Researcher: A tryptophan sits on one helix of our target, a bacterial metal-dependent phosphohydrolase, with a tyrosine one turn away. The target's sequence is: MLNPIIESVLEKVKKQLSTSMPSHDWEHTKRVLKLAIHIGEKEGADVEILKLASLLHDIGREEQRKSGGEVCHAEAGAKMASRILKGLDLEPEKVEEVVHCIEVHRSKSDRQRRSLEAKVLYDADKLDGIGAVGIGRAFVFAGEIGARLYDKDFDIGEVDPESDVKTAYSQFLLSSKYVRDWILTEEGRRIAEDRHHFMVDFFERFNHEVEGEL

The starting design, a helical minibinder, is: SKLRKLLRLVFRRYNGGDEDEEFDFYMSIAEAAVAYLESDDPEERRKARERMEKYPELSDLIRDIARVVENGEPLERFGDLVFKLYVKIMELL

A model of the two together, with the target as the first chain:
């Protein structure tokens, strides 16, 4: 009933990601797939390319981990995806586009030259880092690295970079609050604005509860 | 330095936790700007000055960021300025 090529790739990716960190697991891949399909349909992208690229986009994470970060997971993932897809009955041009999407899904340079599908994958991946899901992922990641639930009030002059700016709220203030500024597609930007406003509201409430005010 | 460590932490997060060629490019410019402001080594400062002379807007931004850290201003203010610095560096690509 489902596309046999998609099912084959899905099973390979699920197996490959079974040992990944909780913040970048198979569930992350599934959420990116759903976002990419939604955005791609609204933007007029090739959904088959998006399904394959979304499923495969993080497949190089283990190779990056083994190398201690010396190997970029986008580059390693592109090579792995090329090998997997060439073993399937796909047109060479479609294989090339999927591999391209994976290769560039992290880069902010040359954004104007990205295909629509590459833009959609980039947006879907970035959107999973914001909103209610993004907040949850930030707390999970903070727990993985031993960060506190929240920081004490401090100015930047008193902060210890090795311990103090790793909480979910610090991640929001230093990074995730700017994700909406990097979104490339119109539908992606609409989702980003909604998710951004949720994060603002969440942390306002969170900070009041920390102080016993609500 | 503390400023250098904070910039590296934020830029690494912008780069998805990776230290690839794009990260190395962004950090090399940020490190030159920090060296221009903070280094006591005349040779290091001279090299940093040569790089920063090409990018006067970055020099002004890094001075503002350093002042924010020295004055102990809120984390959000630091984050806003670092994002501006990152955007300006990206325009060099």

Modeller: All structures and outcomes here come from computation, not measurement. Edits are always to the binder. Residues numbered above 100 are the target's, and I'll flag its lower-numbered ones.

Researcher: The first round changes phenylalanine 83 to leucine and tyrosine 86 to histidine. What happens?

Modeller: On the binder's last helix, Phe83 lies against Tyr178, Asp181 and Trp182, and Tyr86 against Lys108 and Trp182. By the model, the variant is less likely to bind. His86 keeps both partners, but Leu83 loses Asp181. Either smaller side chain may cover this patch less well.

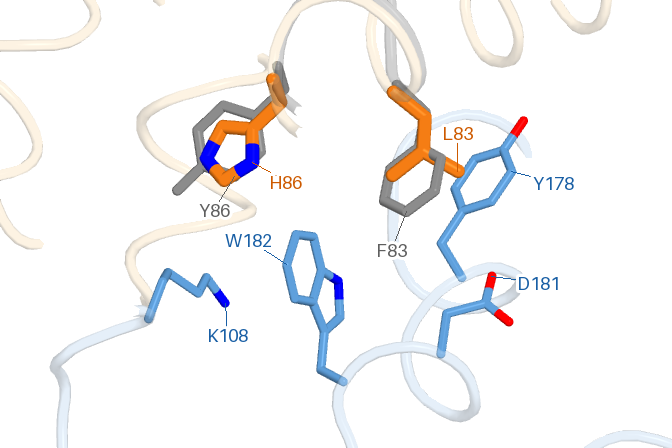
Phenylalanine 83 to leucine and tyrosine 86 to histidine near Lys108, Tyr178 and Trp182, with old side chains gray, new ones orange and target residues blue. These views use one predicted model apiece and draw its polar contacts as dashes; the text follows the consensus of the predictions, so the two can differ.

Researcher: What about leucine 9 to proline with glutamate 22 to aspartate?

Modeller: Leu9, in the first helix, touches Val165; Glu22, in the second, hydrogen-bonds to Ser107. Binding becomes far less likely, and the model finds no reliable pose. Proline probably disrupts the helix, though the pairing leaves that unproven.

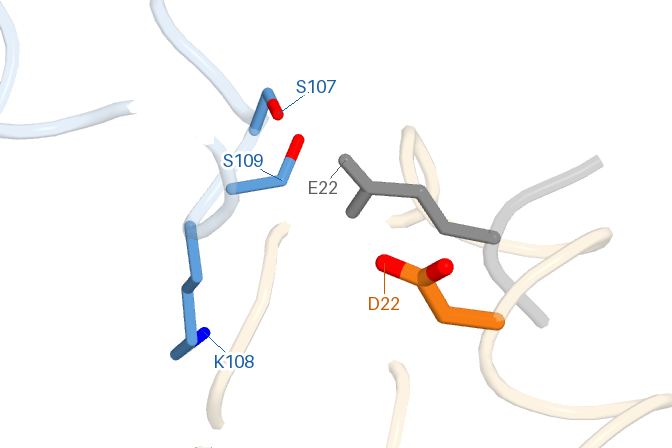
Glutamate 22 to aspartate, overlaid on the earlier pose near Ser107 and Lys108.

Researcher: And aspartate 18 to histidine with glutamate 73 to methionine?

Modeller: Both are in loops. Asp18 forms a salt bridge with Arg106 and hydrogen-bonds to the target's Gln64, while Glu73 bonds backbone to backbone with Ile156. The predicted chance of binding holds about steady. His18 trades those partners for the target's Cys72, and Met73 keeps the backbone bond. A new salt bridge from the binder's Lys5 to Glu162 may compensate.

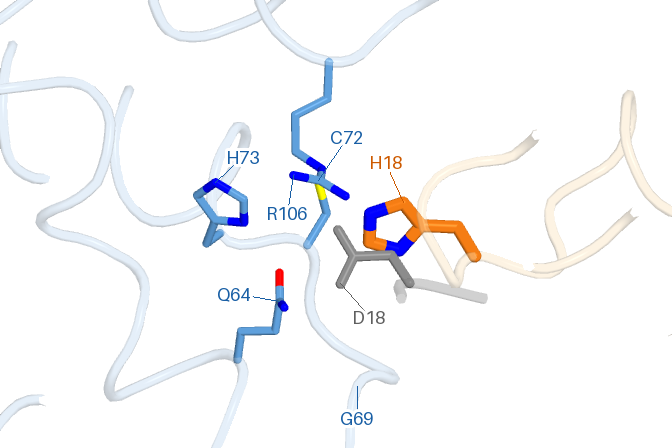
Aspartate 18 to histidine near the target's Gln64, Cys72 and Arg106.

Researcher: Leucine 6 to methionine?

Modeller: Leu6 rests against Ile156 and Pro161. The model finds this version about as likely to bind. Met6 keeps both and reaches Val165, so either hydrophobic side chain seems adequate.

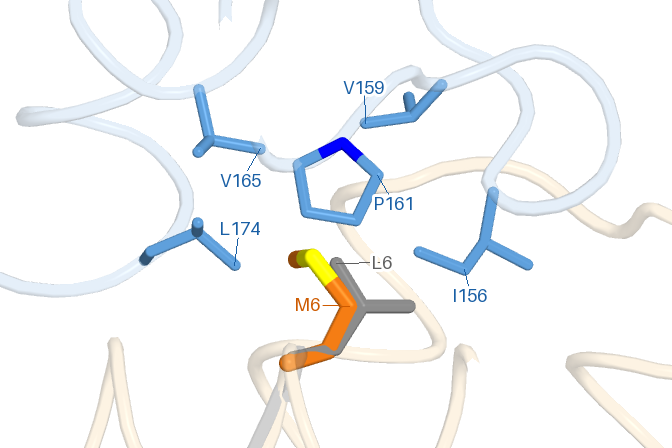
Leucine 6 to methionine near Ile156, Pro161 and Val165.

Researcher: How about leucine 9 to phenylalanine with phenylalanine 83 to leucine?

Modeller: Leu9 meets Val165, and Phe83 covers the Trp182 patch. This pair is much less likely to bind, by the model, with no dependable pose. A ring may crowd position 9 while leucine underfills 83.

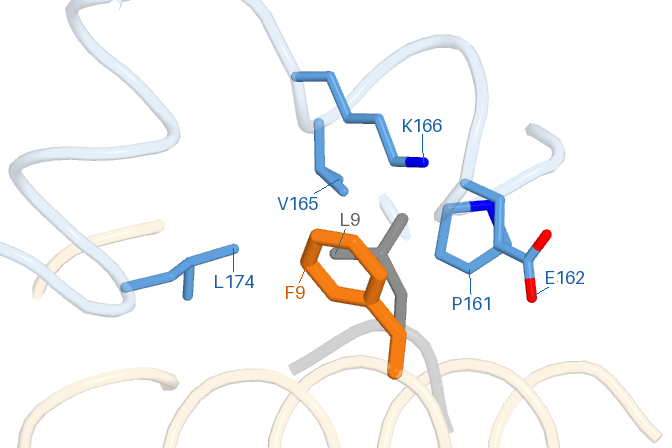
Leucine 9 to phenylalanine near Pro161, Val165 and Leu174.

Researcher: What does glutamate 22 to arginine do?

Modeller: Glu22 has its hydrogen bond to Ser107. The modelled likelihood of binding hardly moves. Arg22 also bonds to that serine, whose hydroxyl can donate or accept, so charge seems unimportant here.

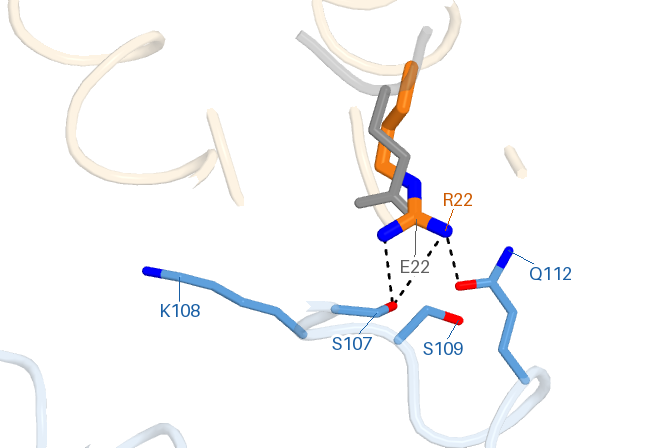
Glutamate 22 to arginine near Ser107 and Lys108.

Researcher: Then lysine 2 to glutamate with asparagine 15 to glutamine?

Modeller: Lys2 hydrogen-bonds to the backbone of Ile156, Gly157 and Val159, and Asn15's backbone bonds to Arg106. The model makes binding far less likely and cannot place the binder confidently. Glutamate can't donate hydrogen bonds to backbone carbonyls, a plausible cause, although the other edit may contribute.

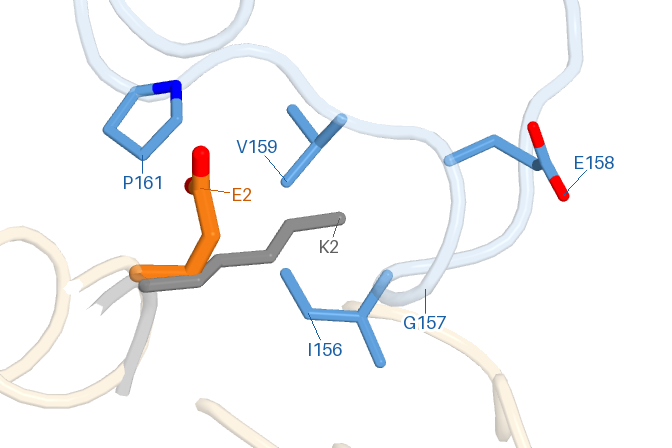
Lysine 2 to glutamate, overlaid on the earlier pose near Ile156, Gly157 and Val159.

Researcher: Glutamate 76 to arginine?

Modeller: Glu76 touches Leu173 and forms a salt bridge with Lys177. The design is predicted to be about equally likely to bind. Arg76 keeps Leu173 without the bridge, suggesting that charge pair adds little.

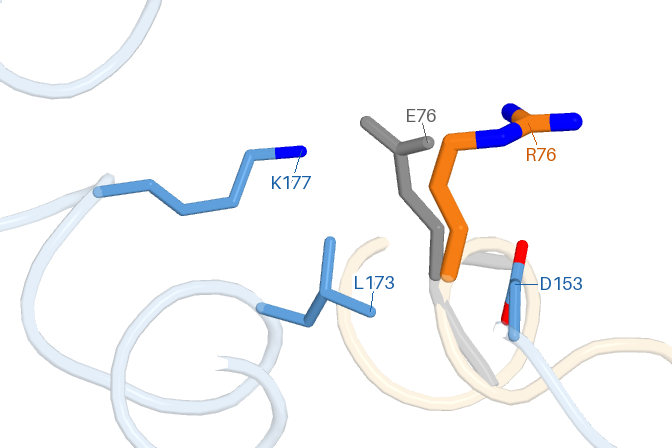
Glutamate 76 to arginine near Leu173 and Lys177.

Researcher: What of leucine 75 to methionine with phenylalanine 78 to tyrosine?

Modeller: Leu75 nestles against Ser170, Leu173 and Leu174, and Phe78 against Ile156 and Leu174. Predicted binding is much less likely, and no trustworthy pose emerges. This greasy patch may reject a buried hydroxyl, or need leucine's shape.

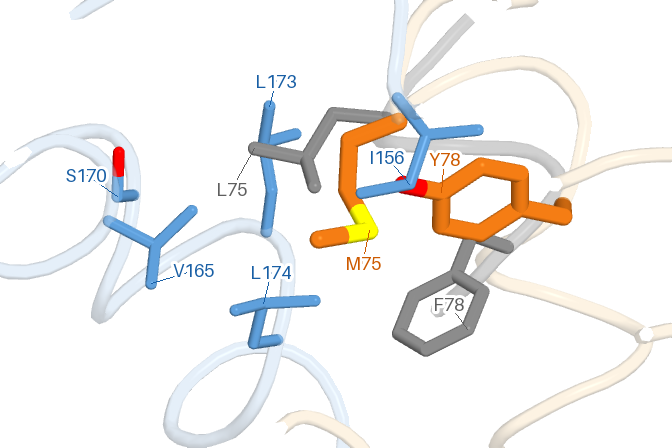
Leucine 75 to methionine and phenylalanine 78 to tyrosine, overlaid on the earlier pose near Ile156, Leu173 and Leu174.

Researcher: And tyrosine 86 to proline?

Modeller: Tyr86 leans on Lys108 and Trp182. With proline, the model rates the design less likely to bind. Pro86 holds no lasting contact, and the binder's Tyr14 loses its bond to Leu174. Lost ring packing and a strained helix could both matter.

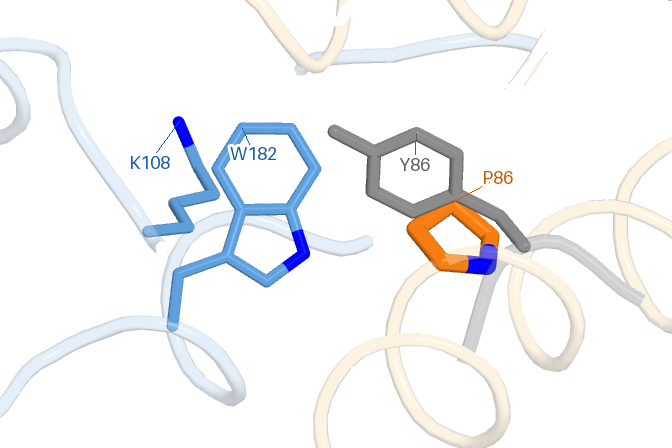
Tyrosine 86 to proline near Lys108 and Trp182.

Researcher: How does glutamate 22 to isoleucine fare?

Modeller: Glu22's partner is still Ser107. By the model, binding is neither more nor less likely to any clear degree. Ile22 has no stable contact, so that hydrogen bond appears dispensable.

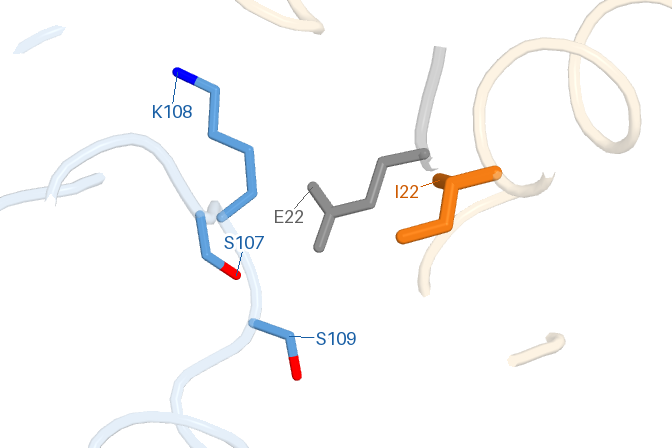
Glutamate 22 to isoleucine near Ser107 and Lys108.

Researcher: Glutamate 73 to arginine with valine 87 to phenylalanine?

Modeller: Glu73 has its backbone bond to Ile156, and Val87, on the last helix, just grazes Trp182. The result is far less likely to bind, by the model, and its pose is uncertain. Since position 73 tolerates methionine, I suspect crowding at 87, but can't exclude the arginine.

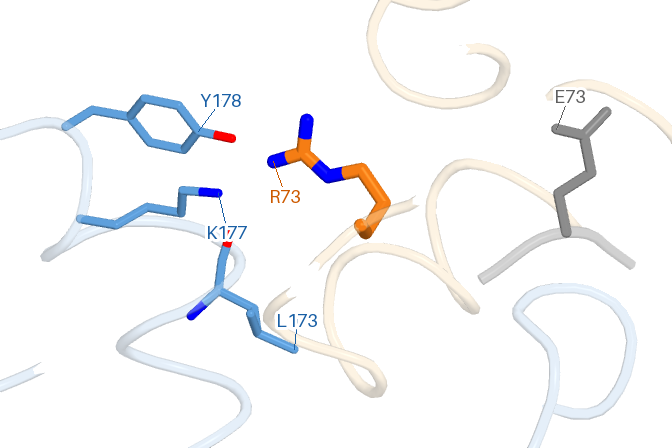
Glutamate 73 to arginine, overlaid on the earlier pose near Leu173, Lys177 and Tyr178.

Researcher: What about aspartate 80 to glutamate with valine 87 to alanine?

Modeller: Asp80 makes a salt bridge with Lys177 and bonds to Tyr178 through side chain and backbone; Val87 brushes Trp182. The model finds this more likely to bind, so both edits enter the best design so far. Glu80 keeps only the backbone bond, and Ala87 has no steady partner. Elsewhere, the binder's Lys5 pairs with Glu162 and its Lys2 loosens. The contacts don't clearly explain the gain.

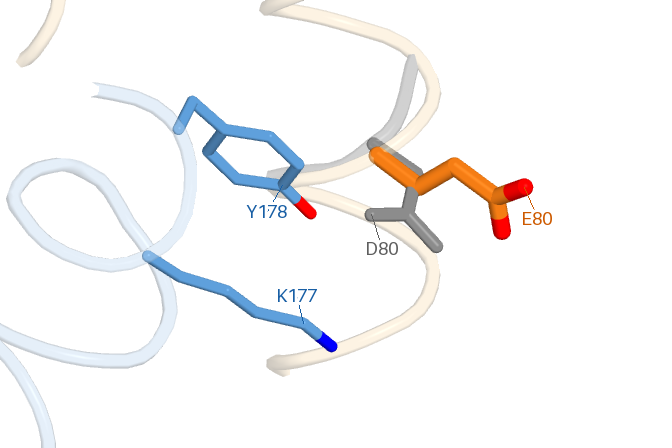
Aspartate 80 to glutamate near Lys177 and Tyr178.

Researcher: From there, lysine 2 to arginine with phenylalanine 83 to tyrosine?

Modeller: Lys2 now only skims the stretch from Ile156 to Pro161, while Phe83 lies against Tyr178, Asp181 and Trp182. Binding is predicted to be more likely, and both edits carry forward. Arg2 bonds to the backbone of Ile156 and Val159. Tyr83 retains the packing and adds hydrogen bonds to Asp181 and Trp182, presumably through its hydroxyl. Either edit could be responsible.

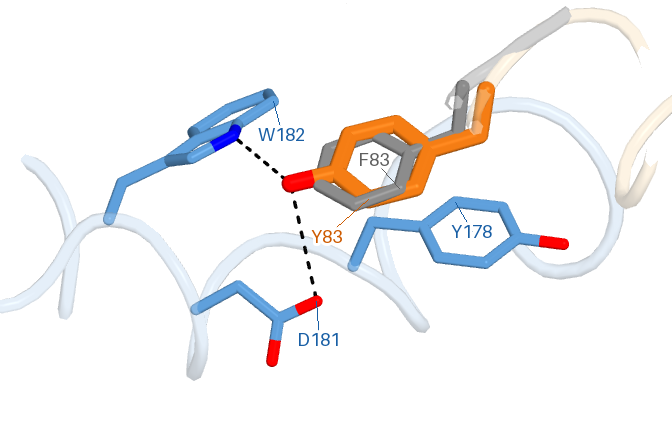
Phenylalanine 83 to tyrosine near Tyr178, Asp181 and Trp182.

Researcher: And glycine 72 to tyrosine with glutamate 73 to alanine?

Modeller: In the binder's loop, Gly72 lightly touches Asp155, Ile156 and Gly157, and Glu73 bonds to Ile156's backbone. Against the best design so far, the model finds this much less likely to bind. The pose shifts, and neither new residue holds a contact. The loop may need glycine's flexibility, though neither edit appears alone.

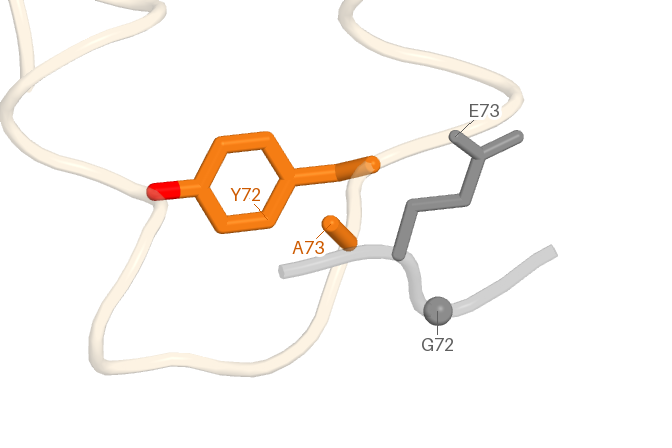
Glycine 72 to tyrosine and glutamate 73 to alanine, with the old binder overlaid on the new pose and no target residue close enough to draw.

Researcher: Valine 69 to leucine with tyrosine 83 to valine?

Modeller: Val69, on the binder's fourth helix, scarcely reaches Ile156; Tyr83 packs and hydrogen-bonds at the Trp182 patch. Binding becomes far less likely, by the model. The binder shifts, with Leu69 against Ile156 and Val83 keeping only Tyr178. Losing the ring is the likelier cause, consistent with both leucine rounds at 83.

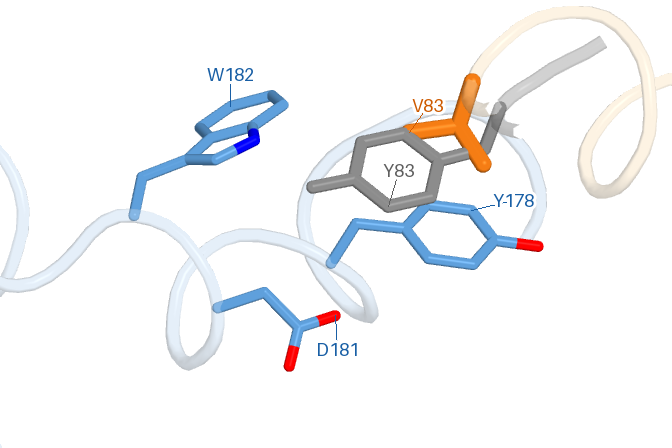
Tyrosine 83 to valine near Tyr178, Asp181 and Trp182.

Researcher: What does arginine 13 to methionine do?

Modeller: Arg13, in the first helix, forms a salt bridge with Asp164, bonds to Val165's backbone and touches Val165 and Leu174. The edited design is more likely to bind, by the model, and the edit stays. Met13 gives up the polar bonds and settles against Leu174 and Ser175, while the binder's Arg2 gains Gly157. An uncharged side chain probably costs less to bury beside that leucine.

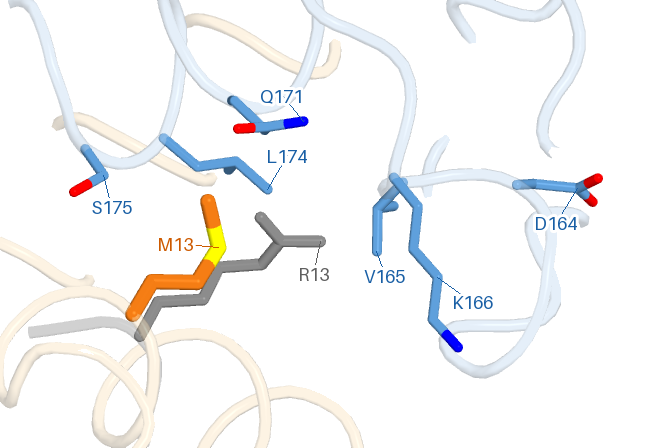
Arginine 13 to methionine near Asp164, Val165, Leu174 and Ser175.

Researcher: Which design is best overall?

Modeller: That one, combining Arg2, Met13, Glu80, Tyr83 and Ala87. The model gives it a confident interface and finds it far more likely to bind than the start. Its sequence is: SRLRKLLRLVFRMYNGGDEDEEFDFYMSIAEAAVAYLESDDPEERRKARERMEKYPELSDLIRDIARVVENGEPLERFGELVYKLYAKIMELL

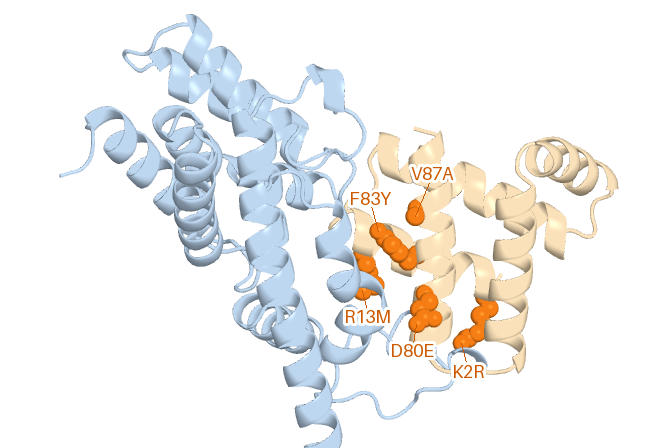
The final complex, with the target pale blue, the binder pale orange and side chains that differ from the start as orange spheres.

Researcher: So what does this target want from a binder?

Modeller: The predictions favor hydrophobic side chains at binder positions 6, 9, 10, 13, 75 and 78, covering Ile156, Pro161, Val165, Leu173 and Leu174. They favor a hydrogen-bond donor such as arginine at 2, facing the backbone from Ile156 to Val159, and tyrosines at 83, beside Asp181 and Trp182, and at 86, beside Lys108. The binder's Tyr14 also bonds to Lys108 and Leu174, though no round varies it. Positions 22 and 76 tolerate charge reversal.

They disfavor proline in the interface helices. With less certainty, because those edits come in pairs, they also argue against an acid at 2, a smaller side chain at 83, bulky rings at 9, 72 or 87, and disturbing Leu75 and Phe78.